The binder, a nanobody, covers a patch of loops, a strand and helices on a thioredoxin-like protein from Hyphomicrobiales. Every structure and outcome here comes from prediction, and none has been measured.

Target sequence: MRAMAAELIVFERDGCPWCQRWNREVGAVYDKTDEAKRLPLRRVNLDRGTAQGLRLDMPVRFTPTFVVVDQDREVGRITGYINDDTFWGLLGTLIAKLPPPVAESSVSAIQR

Starting nanobody: EVQLVESGGGLVQPGGSLRLSCAASGSISNIIYKAWYRQAPGKGRELVAGIYSNGYINYADSVKGRFTISRDNAKNTLYLQMNSLRPEDTAVYYCAFYLIDPRSGDLVPYWGQGTLVTVSS

Folding the sequences together gives this model.
Amino acid sequence: MRAMAAELIVFERDGCPWCQRWNREVGAVYDKTDEAKRLPLRRVNLDRGTAQGLRLDMPVRFTPTFVVVDQDREVGRITGYINDDTFWGLLGTLIAKLPPPVAESSVSAIQR
Amino acid sequence: EVQLVESGGGLVQPGGSLRLSCAASGSISNIIYKAWYRQAPGKGRELVAGIYSNGYINYADSVKGRFTISRDNAKNTLYLQMNSLRPEDTAVYYCAFYLIDPRSGDLVPYWGQGTLVTVSS
Repeated sequence: MRAMAAELIVFERDGCPWCQRWNREVGAVYDKTDEAKRLPLRRVNLDRGTAQGLRLDMPVRFTPTFVVVDQDREVGRITGYINDDTFWGLLGTLIAKLPPPVAESSVSAIQR
Repeated sequence: EVQLVESGGGLVQPGGSLRLSCAASGSISNIIYKAWYRQAPGKGRELVAGIYSNGYINYADSVKGRFTISRDNAKNTLYLQMNSLRPEDTAVYYCAFYLIDPRSGDLVPYWGQGTLVTVSS
């Protein structure tokens, strides 16, 4: 049975300068963030294949493109990379569309 | 190609207000981000506020609650309402539109020439 966890998918290409910039500024530290706990990162290189098992609202045309999926369904996407502040802000709006983690929410409420 | 012209800068006292406008002309398709940047003398250019194509808005922490970015897509115009102005807001303000070049797929910023805002008592 597949886990129905949400994830962040980055679509990239070989030789993509904006992908390289995102990887230096965000990708290098992403796995250490709270965002990554909610949205583990998956990388898809458009030159080497397509995303398997994903129901996208529309084809990915530009790289980098970031898609948040939950239960294999697209919640939203970020097309292109401007800078890290904009990326984190946009990602935060997509995370806010996800249901809260049941166990984490219960523990946090008790600890208040 | 896009041409951007800012207006609305000027001299204002602390606590005052100004509204900046950025009029865009030319081919304005594939725009993914519209923003206001500012540059004070001797400092680097910094983001003030921006609107992503899906309507998401971000602000620099230093201007949150005082500045409001907005757009009129029918008029191809970007606005910045600046309230409760402080001397540290003194800078040249630049409009920027980020477009995807259809040939290369690269993200290309287009800049206006800037409008000066001076806040002094």

Numbering runs sequentially along each chain, not by an antibody scheme, and residues are the binder's unless marked as the target's. Each step mutates the reference, the best design so far, which only an improvement replaces.

## Step 1

Problem: What follows from arginine in place of Tyr52, glutamate in place of Asp106 and isoleucine in place of Leu107?

Solution: The variant is a poorer predicted binder. In the reference, Tyr52 in CDR2 meets target Leu90 and the backbone of target Thr79, while Leu107 in CDR3 covers target Trp18 and Ile82. The variant cannot be placed reliably, leaving the cause open.

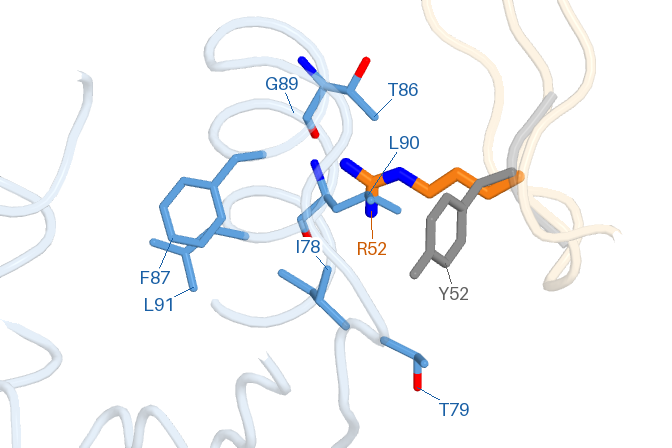
Arginine (orange) in place of Tyr52 (gray), overlaid on the reference pose near target Thr79 and Leu90 (blue). Each close-up shows one of several predicted models, with close polar atoms joined by dashes; the description keeps to bonds found in a majority of the models.

## Step 2

Problem: What about methionine in place of Lys34, leucine in place of Ile100 and glutamate in place of Pro102?

Solution: The calculation favors the trio, which is carried forward. In CDR3, Leu100 keeps the contact with target Phe62 and Glu102 adds another, perhaps covering the ring better. Position 34 makes no lasting contact either way.

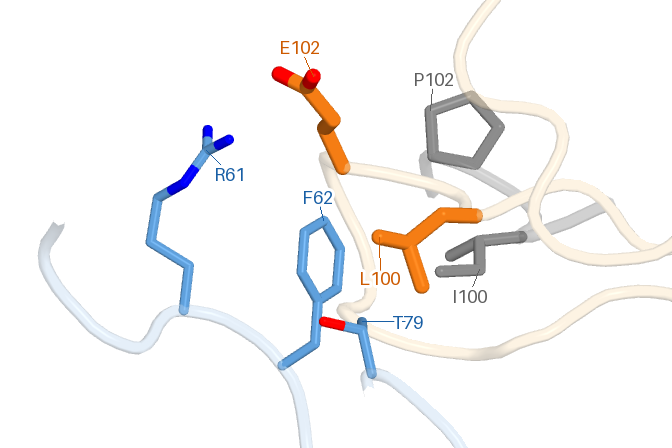
Leucine and glutamate in place of Ile100 and Pro102, with target Arg61, Phe62 and Thr79.

## Step 3

Problem: How does aspartate in place of Pro109 fare?

Solution: It is expected to give a stronger binder and is kept. This CDR3 position, previously without steady contact, now grazes target Trp18, which hardly explains the gain.

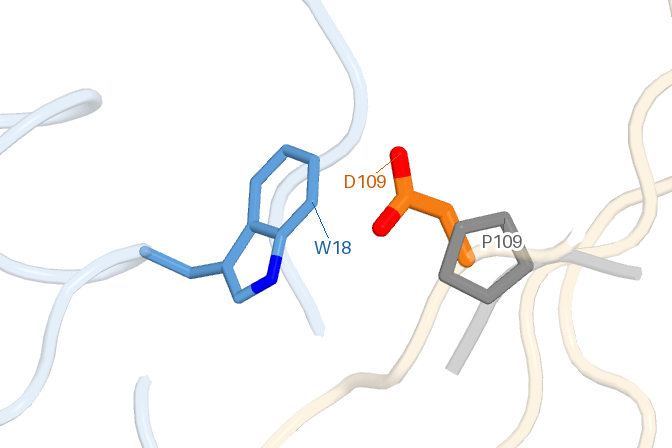
Aspartate in place of Pro109, with target Trp18.

## Step 4

Problem: What happens with tyrosine in place of Asn54, aspartate in place of Gly105 and glycine in place of Asp109?

Solution: The calculation strongly disfavors them and finds no dependable pose. Gly105 shares a backbone hydrogen bond with target Thr63, whereas the other two only brush the target. The three effects cannot be separated.

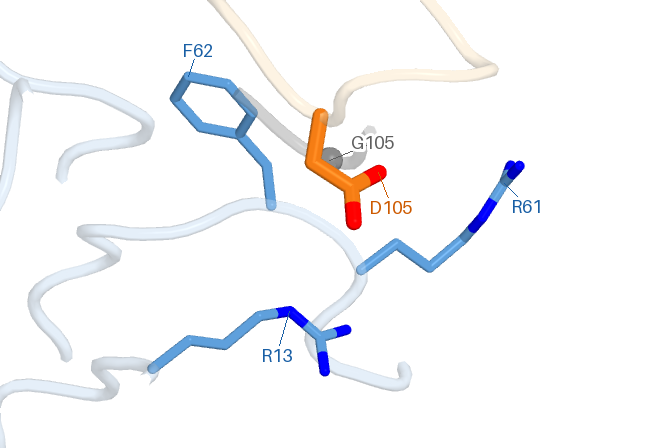
Aspartate in place of Gly105, with target Arg13, Arg61 and Phe62.

## Step 5

Problem: What comes of phenylalanine in place of Tyr33 and arginine in place of Tyr56?

Solution: A much weaker binder is expected, its placement uncertain. Tyr33 in CDR1 lies against target Ile82 and Thr86, and Tyr56 in CDR2 against target Gly89, Leu90 and Thr93. A charge may suit that uncharged surface badly, or the lost hydroxyl may matter.

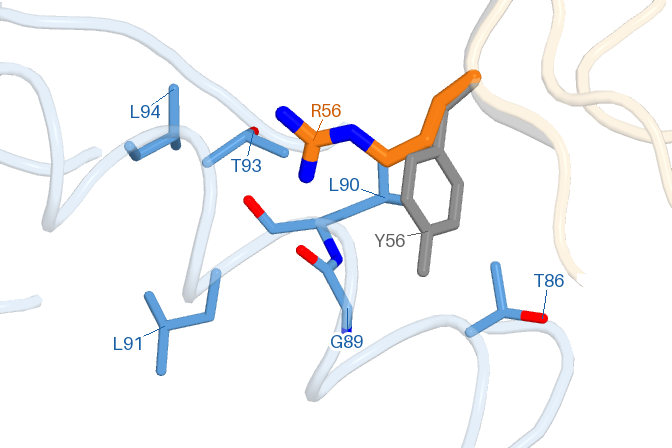
Arginine in place of Tyr56, overlaid on the reference pose near target Gly89, Leu90 and Thr93.

## Step 6

Problem: How do leucine in place of Ile32 and glutamine in place of Leu107 fare?

Solution: This is a better predicted binder and the new reference. Leu32 in CDR1 extends its contact from target Thr79 to Gly80. Gln107 still rests on target Trp18 but trades a hydrogen bond there for one to the backbone of target Tyr81. Together these apparently outweigh Tyr56 leaving target Thr93.

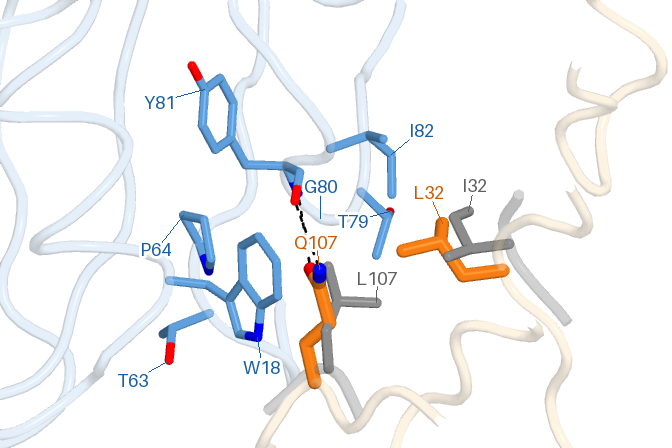
Leucine and glutamine in place of Ile32 and Leu107, with target Trp18, Thr79, Gly80 and Tyr81.

## Step 7

Problem: What does isoleucine in place of Leu100 do?

Solution: It makes a far poorer predicted binder. The side chain keeps target Phe62 but loses target Thr79, and Glu102 loses a salt bridge to target Arg61, although Tyr56 regains target Thr93. Branching nearer the backbone may fit poorly here.

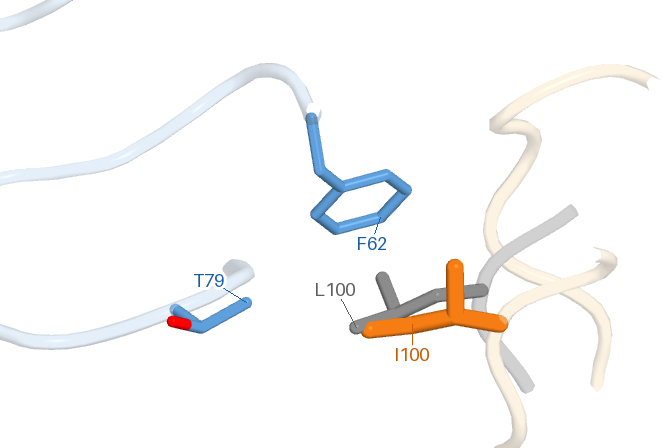
Isoleucine in place of Leu100, with target Phe62 and Thr79.

## Step 8

Problem: What about asparagine in place of Gly105?

Solution: The calculation disfavors it. The backbone bond to target Thr63 survives, and asparagine adds contacts with target Arg61 and Phe62. However, Glu102 comes off that ring, suggesting crowding.

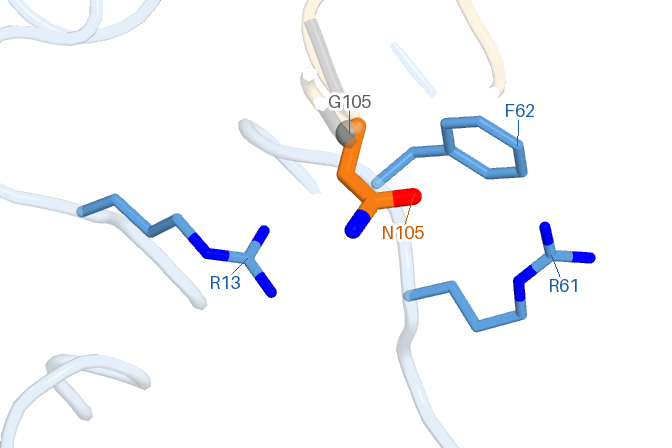
Asparagine in place of Gly105, with target Arg13, Arg61 and Phe62.

## Step 9

Problem: What follows from threonine in place of Asp101?

Solution: A weaker binder is expected. Both residues merely skim target Phe62, but Glu102 loses its contact there, so Asp101 may help shape CDR3.

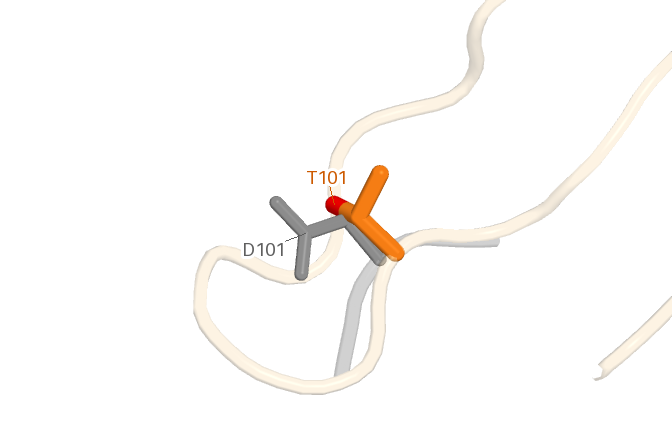
Threonine in place of Asp101, with no target residue near enough to draw.

## Step 10

Problem: What happens with aspartate in place of Tyr52, alanine in place of Tyr98 and lysine in place of Leu100?

Solution: The result is a far poorer predicted binder with a different pose. Asp52 and Lys100 hydrogen-bond to target Asn83 and Thr93, while position 98 loses target Trp18 and Ile82. Polar bonds seem not to replace the three side chains' hydrophobic packing.

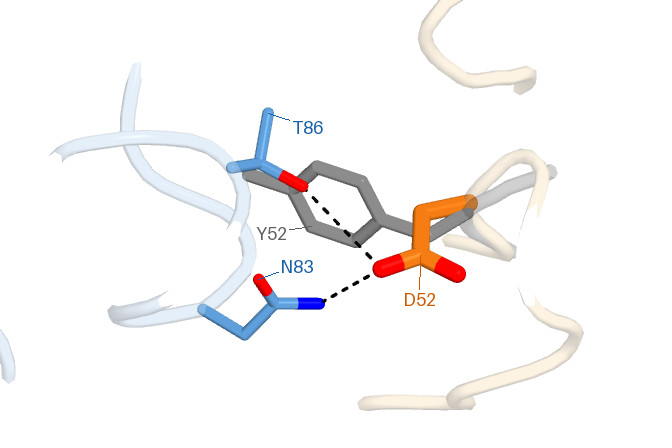
Aspartate in place of Tyr52 near target Asn83 and Thr86, with the reference overlaid on the variant's pose.

## Step 11

Problem: How does phenylalanine in place of Tyr52 fare?

Solution: It is favored by the calculation and joins the reference. Both rings contact target Ile82, Thr86 and Leu90, so contacts alone give no explanation. Perhaps this largely nonpolar spot is easier to bury without a hydroxyl.

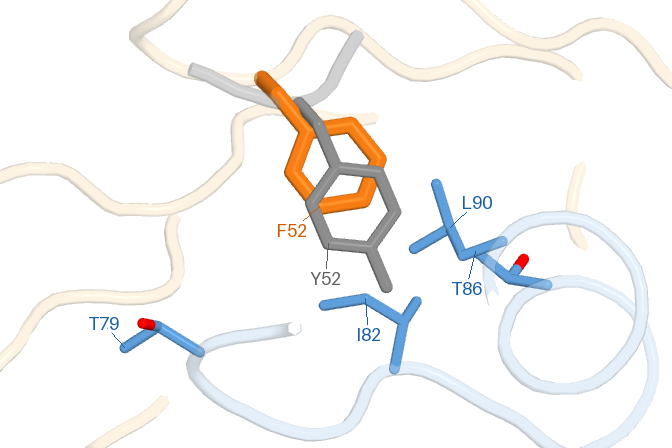
Phenylalanine in place of Tyr52, with target Ile82, Thr86 and Leu90.

## Step 12

Problem: What comes of glutamine in place of Asn30, lysine in place of Tyr98 and glutamate in place of Asp106?

Solution: The variant is expected to be a much weaker binder and has no trustworthy pose. Asn30 and Asp106 scarcely reach the target, so the likeliest cause is swapping a ring for a charge beside target Trp18 and Ile82.

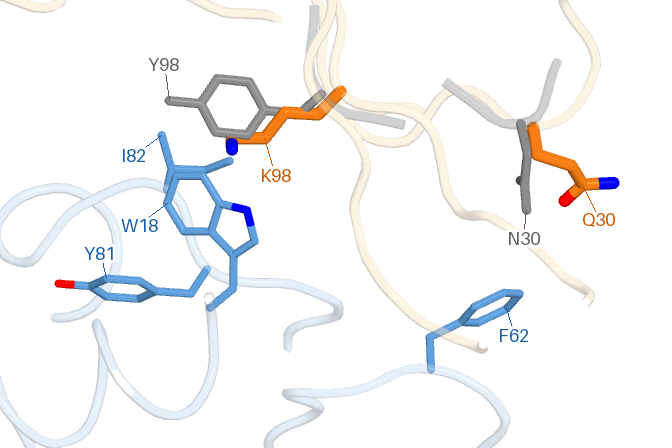
Glutamine and lysine in place of Asn30 and Tyr98, with target Trp18, Phe62 and Ile82.

## Step 13

Problem: What about proline in place of Asn30, leucine in place of Tyr98 and glutamate in place of Leu100?

Solution: The calculation heavily disfavors the set and leaves its pose unresolved. Losing the Tyr98 ring, putting a charge against target Phe62 and stiffening CDR1 could each contribute.

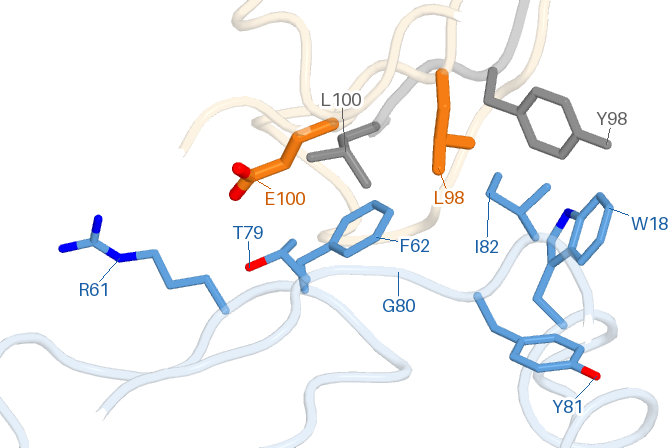
Leucine and glutamate in place of Tyr98 and Leu100, with target Trp18, Phe62, Thr79 and Ile82.

## Step 14

Problem: What does proline in place of Gln107 do?

Solution: It gives a far poorer predicted binder that cannot be docked with confidence. Proline cannot donate glutamine's hydrogen bond to the backbone of target Tyr81, and may also bend CDR3 away from target Trp18.

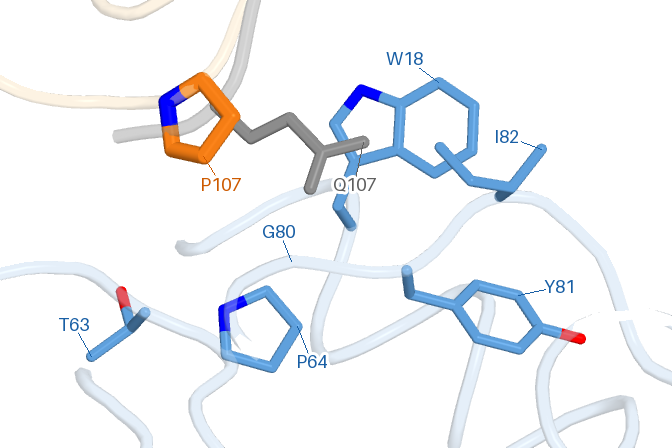
Proline in place of Gln107, overlaid on the reference pose near target Trp18 and Tyr81.

## Step 15

Problem: What follows from phenylalanine in place of Leu100?

Solution: It is a comparable predicted binder, so leucine stays. The ring keeps target Phe62 and Thr79 and adds target Gly80, and CDR1 gains contacts too. Glu102 loses target Phe62, possibly cancelling the benefit.

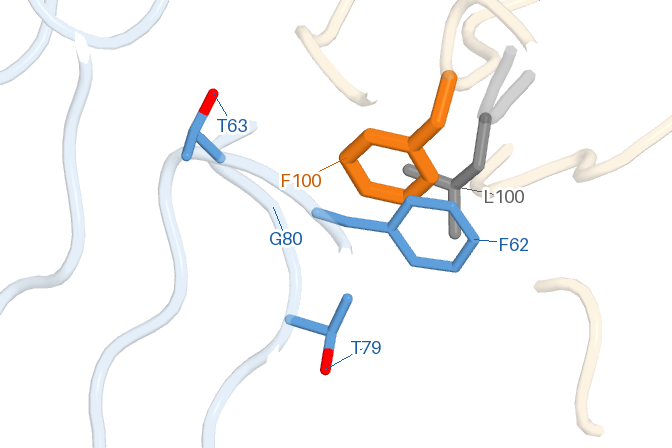
Phenylalanine in place of Leu100, with target Phe62, Thr79 and Gly80.

## Step 16

Problem: How does leucine in place of Tyr98 fare alone?

Solution: A much weaker binder is expected. Leucine loses target Trp18 and only grazes target Ile82. Being hydrophobic seems insufficient without the ring's reach.

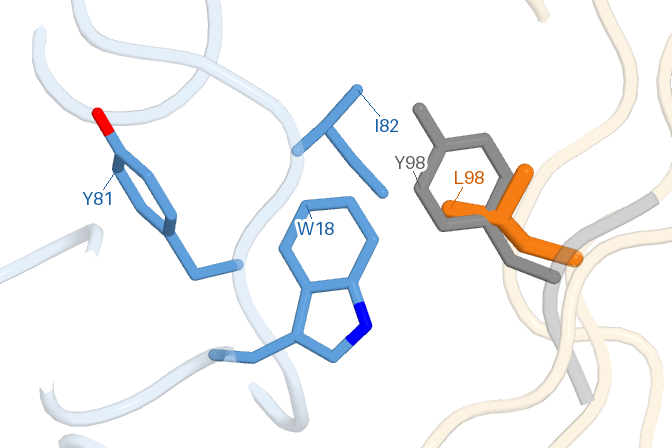
Leucine in place of Tyr98, with target Trp18, Tyr81 and Ile82.

## Step 17

Problem: What happens with proline in place of Asp109?

Solution: The calculation strongly disfavors this reversal of step 3 and yields no reliable pose. Asp109 by now sits against target Trp18, an arrangement that proline's rigid backbone may prevent.

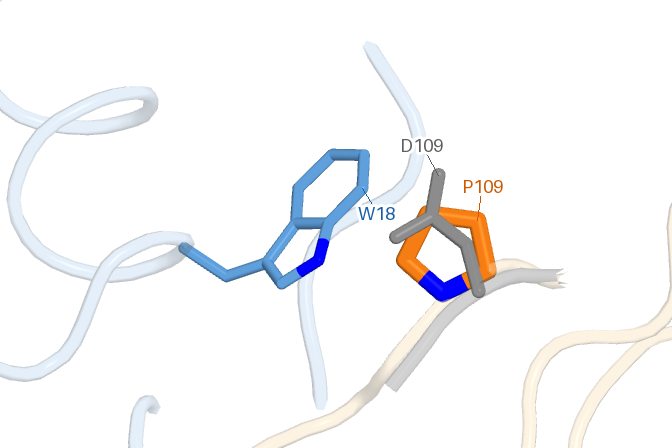
Proline in place of Asp109, overlaid on the reference pose near target Trp18.

## Step 18

Problem: What comes of arginine in place of Tyr98, glutamine in place of Leu100 and alanine in place of Glu102?

Solution: This is a far poorer predicted binder of uncertain placement. Two packing side chains become charged or polar, and alanine cannot form the salt bridge to target Arg61. Any of these could be responsible.

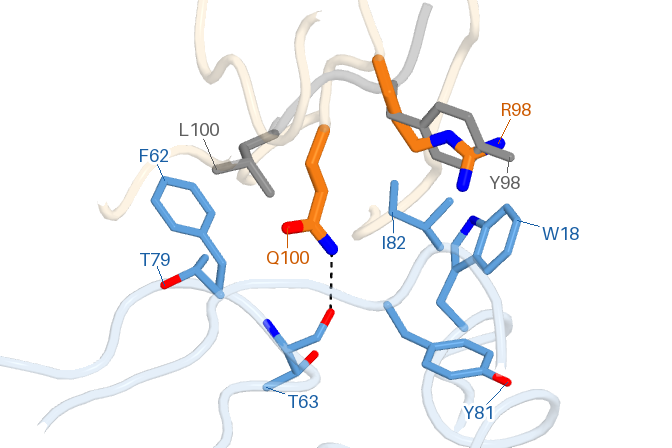
Arginine and glutamine in place of Tyr98 and Leu100, with target Trp18, Phe62, Thr79 and Ile82.

## What the target wants

The best design, from step 11, is expected to be a much stronger binder than the start. It carries Leu32, Met34, Phe52, Leu100, Glu102, Gln107 and Asp109.

Final sequence: EVQLVESGGGLVQPGGSLRLSCAASGSISNILYMAWYRQAPGKGRELVAGIFSNGYINYADSVKGRFTISRDNAKNTLYLQMNSLRPEDTAVYYCAFYLLDERSGDQVDYWGQGTLVTVSS

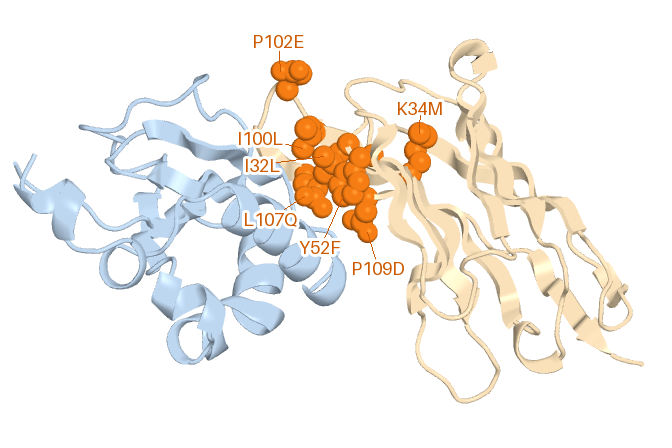
The final complex, with the target pale blue, the binder pale orange and mutated side chains as orange spheres.

The predictions favor aromatic cover for the target's hydrophobic residues: Tyr98 on target Trp18 and Ile82, and phenylalanine at 52 on target Ile82, Thr86 and Leu90, flanked by Tyr33 and Tyr56. Against target Phe62 and Thr79, they prefer leucine or phenylalanine at 100.

Around this core, the favored design has polar links: Glu102 to target Arg61, Asn58 to target Thr86, and Gly105 and Gln107 to the target backbone at Thr63 and Tyr81. Aspartate is preferred at 101 and 109.

The predictions argue against leucine at 98, isoleucine at 100, asparagine at 105 and proline at 107 or 109. Charges at 52, 56, 98 and 100 also look best avoided, though that evidence comes only from combined mutations.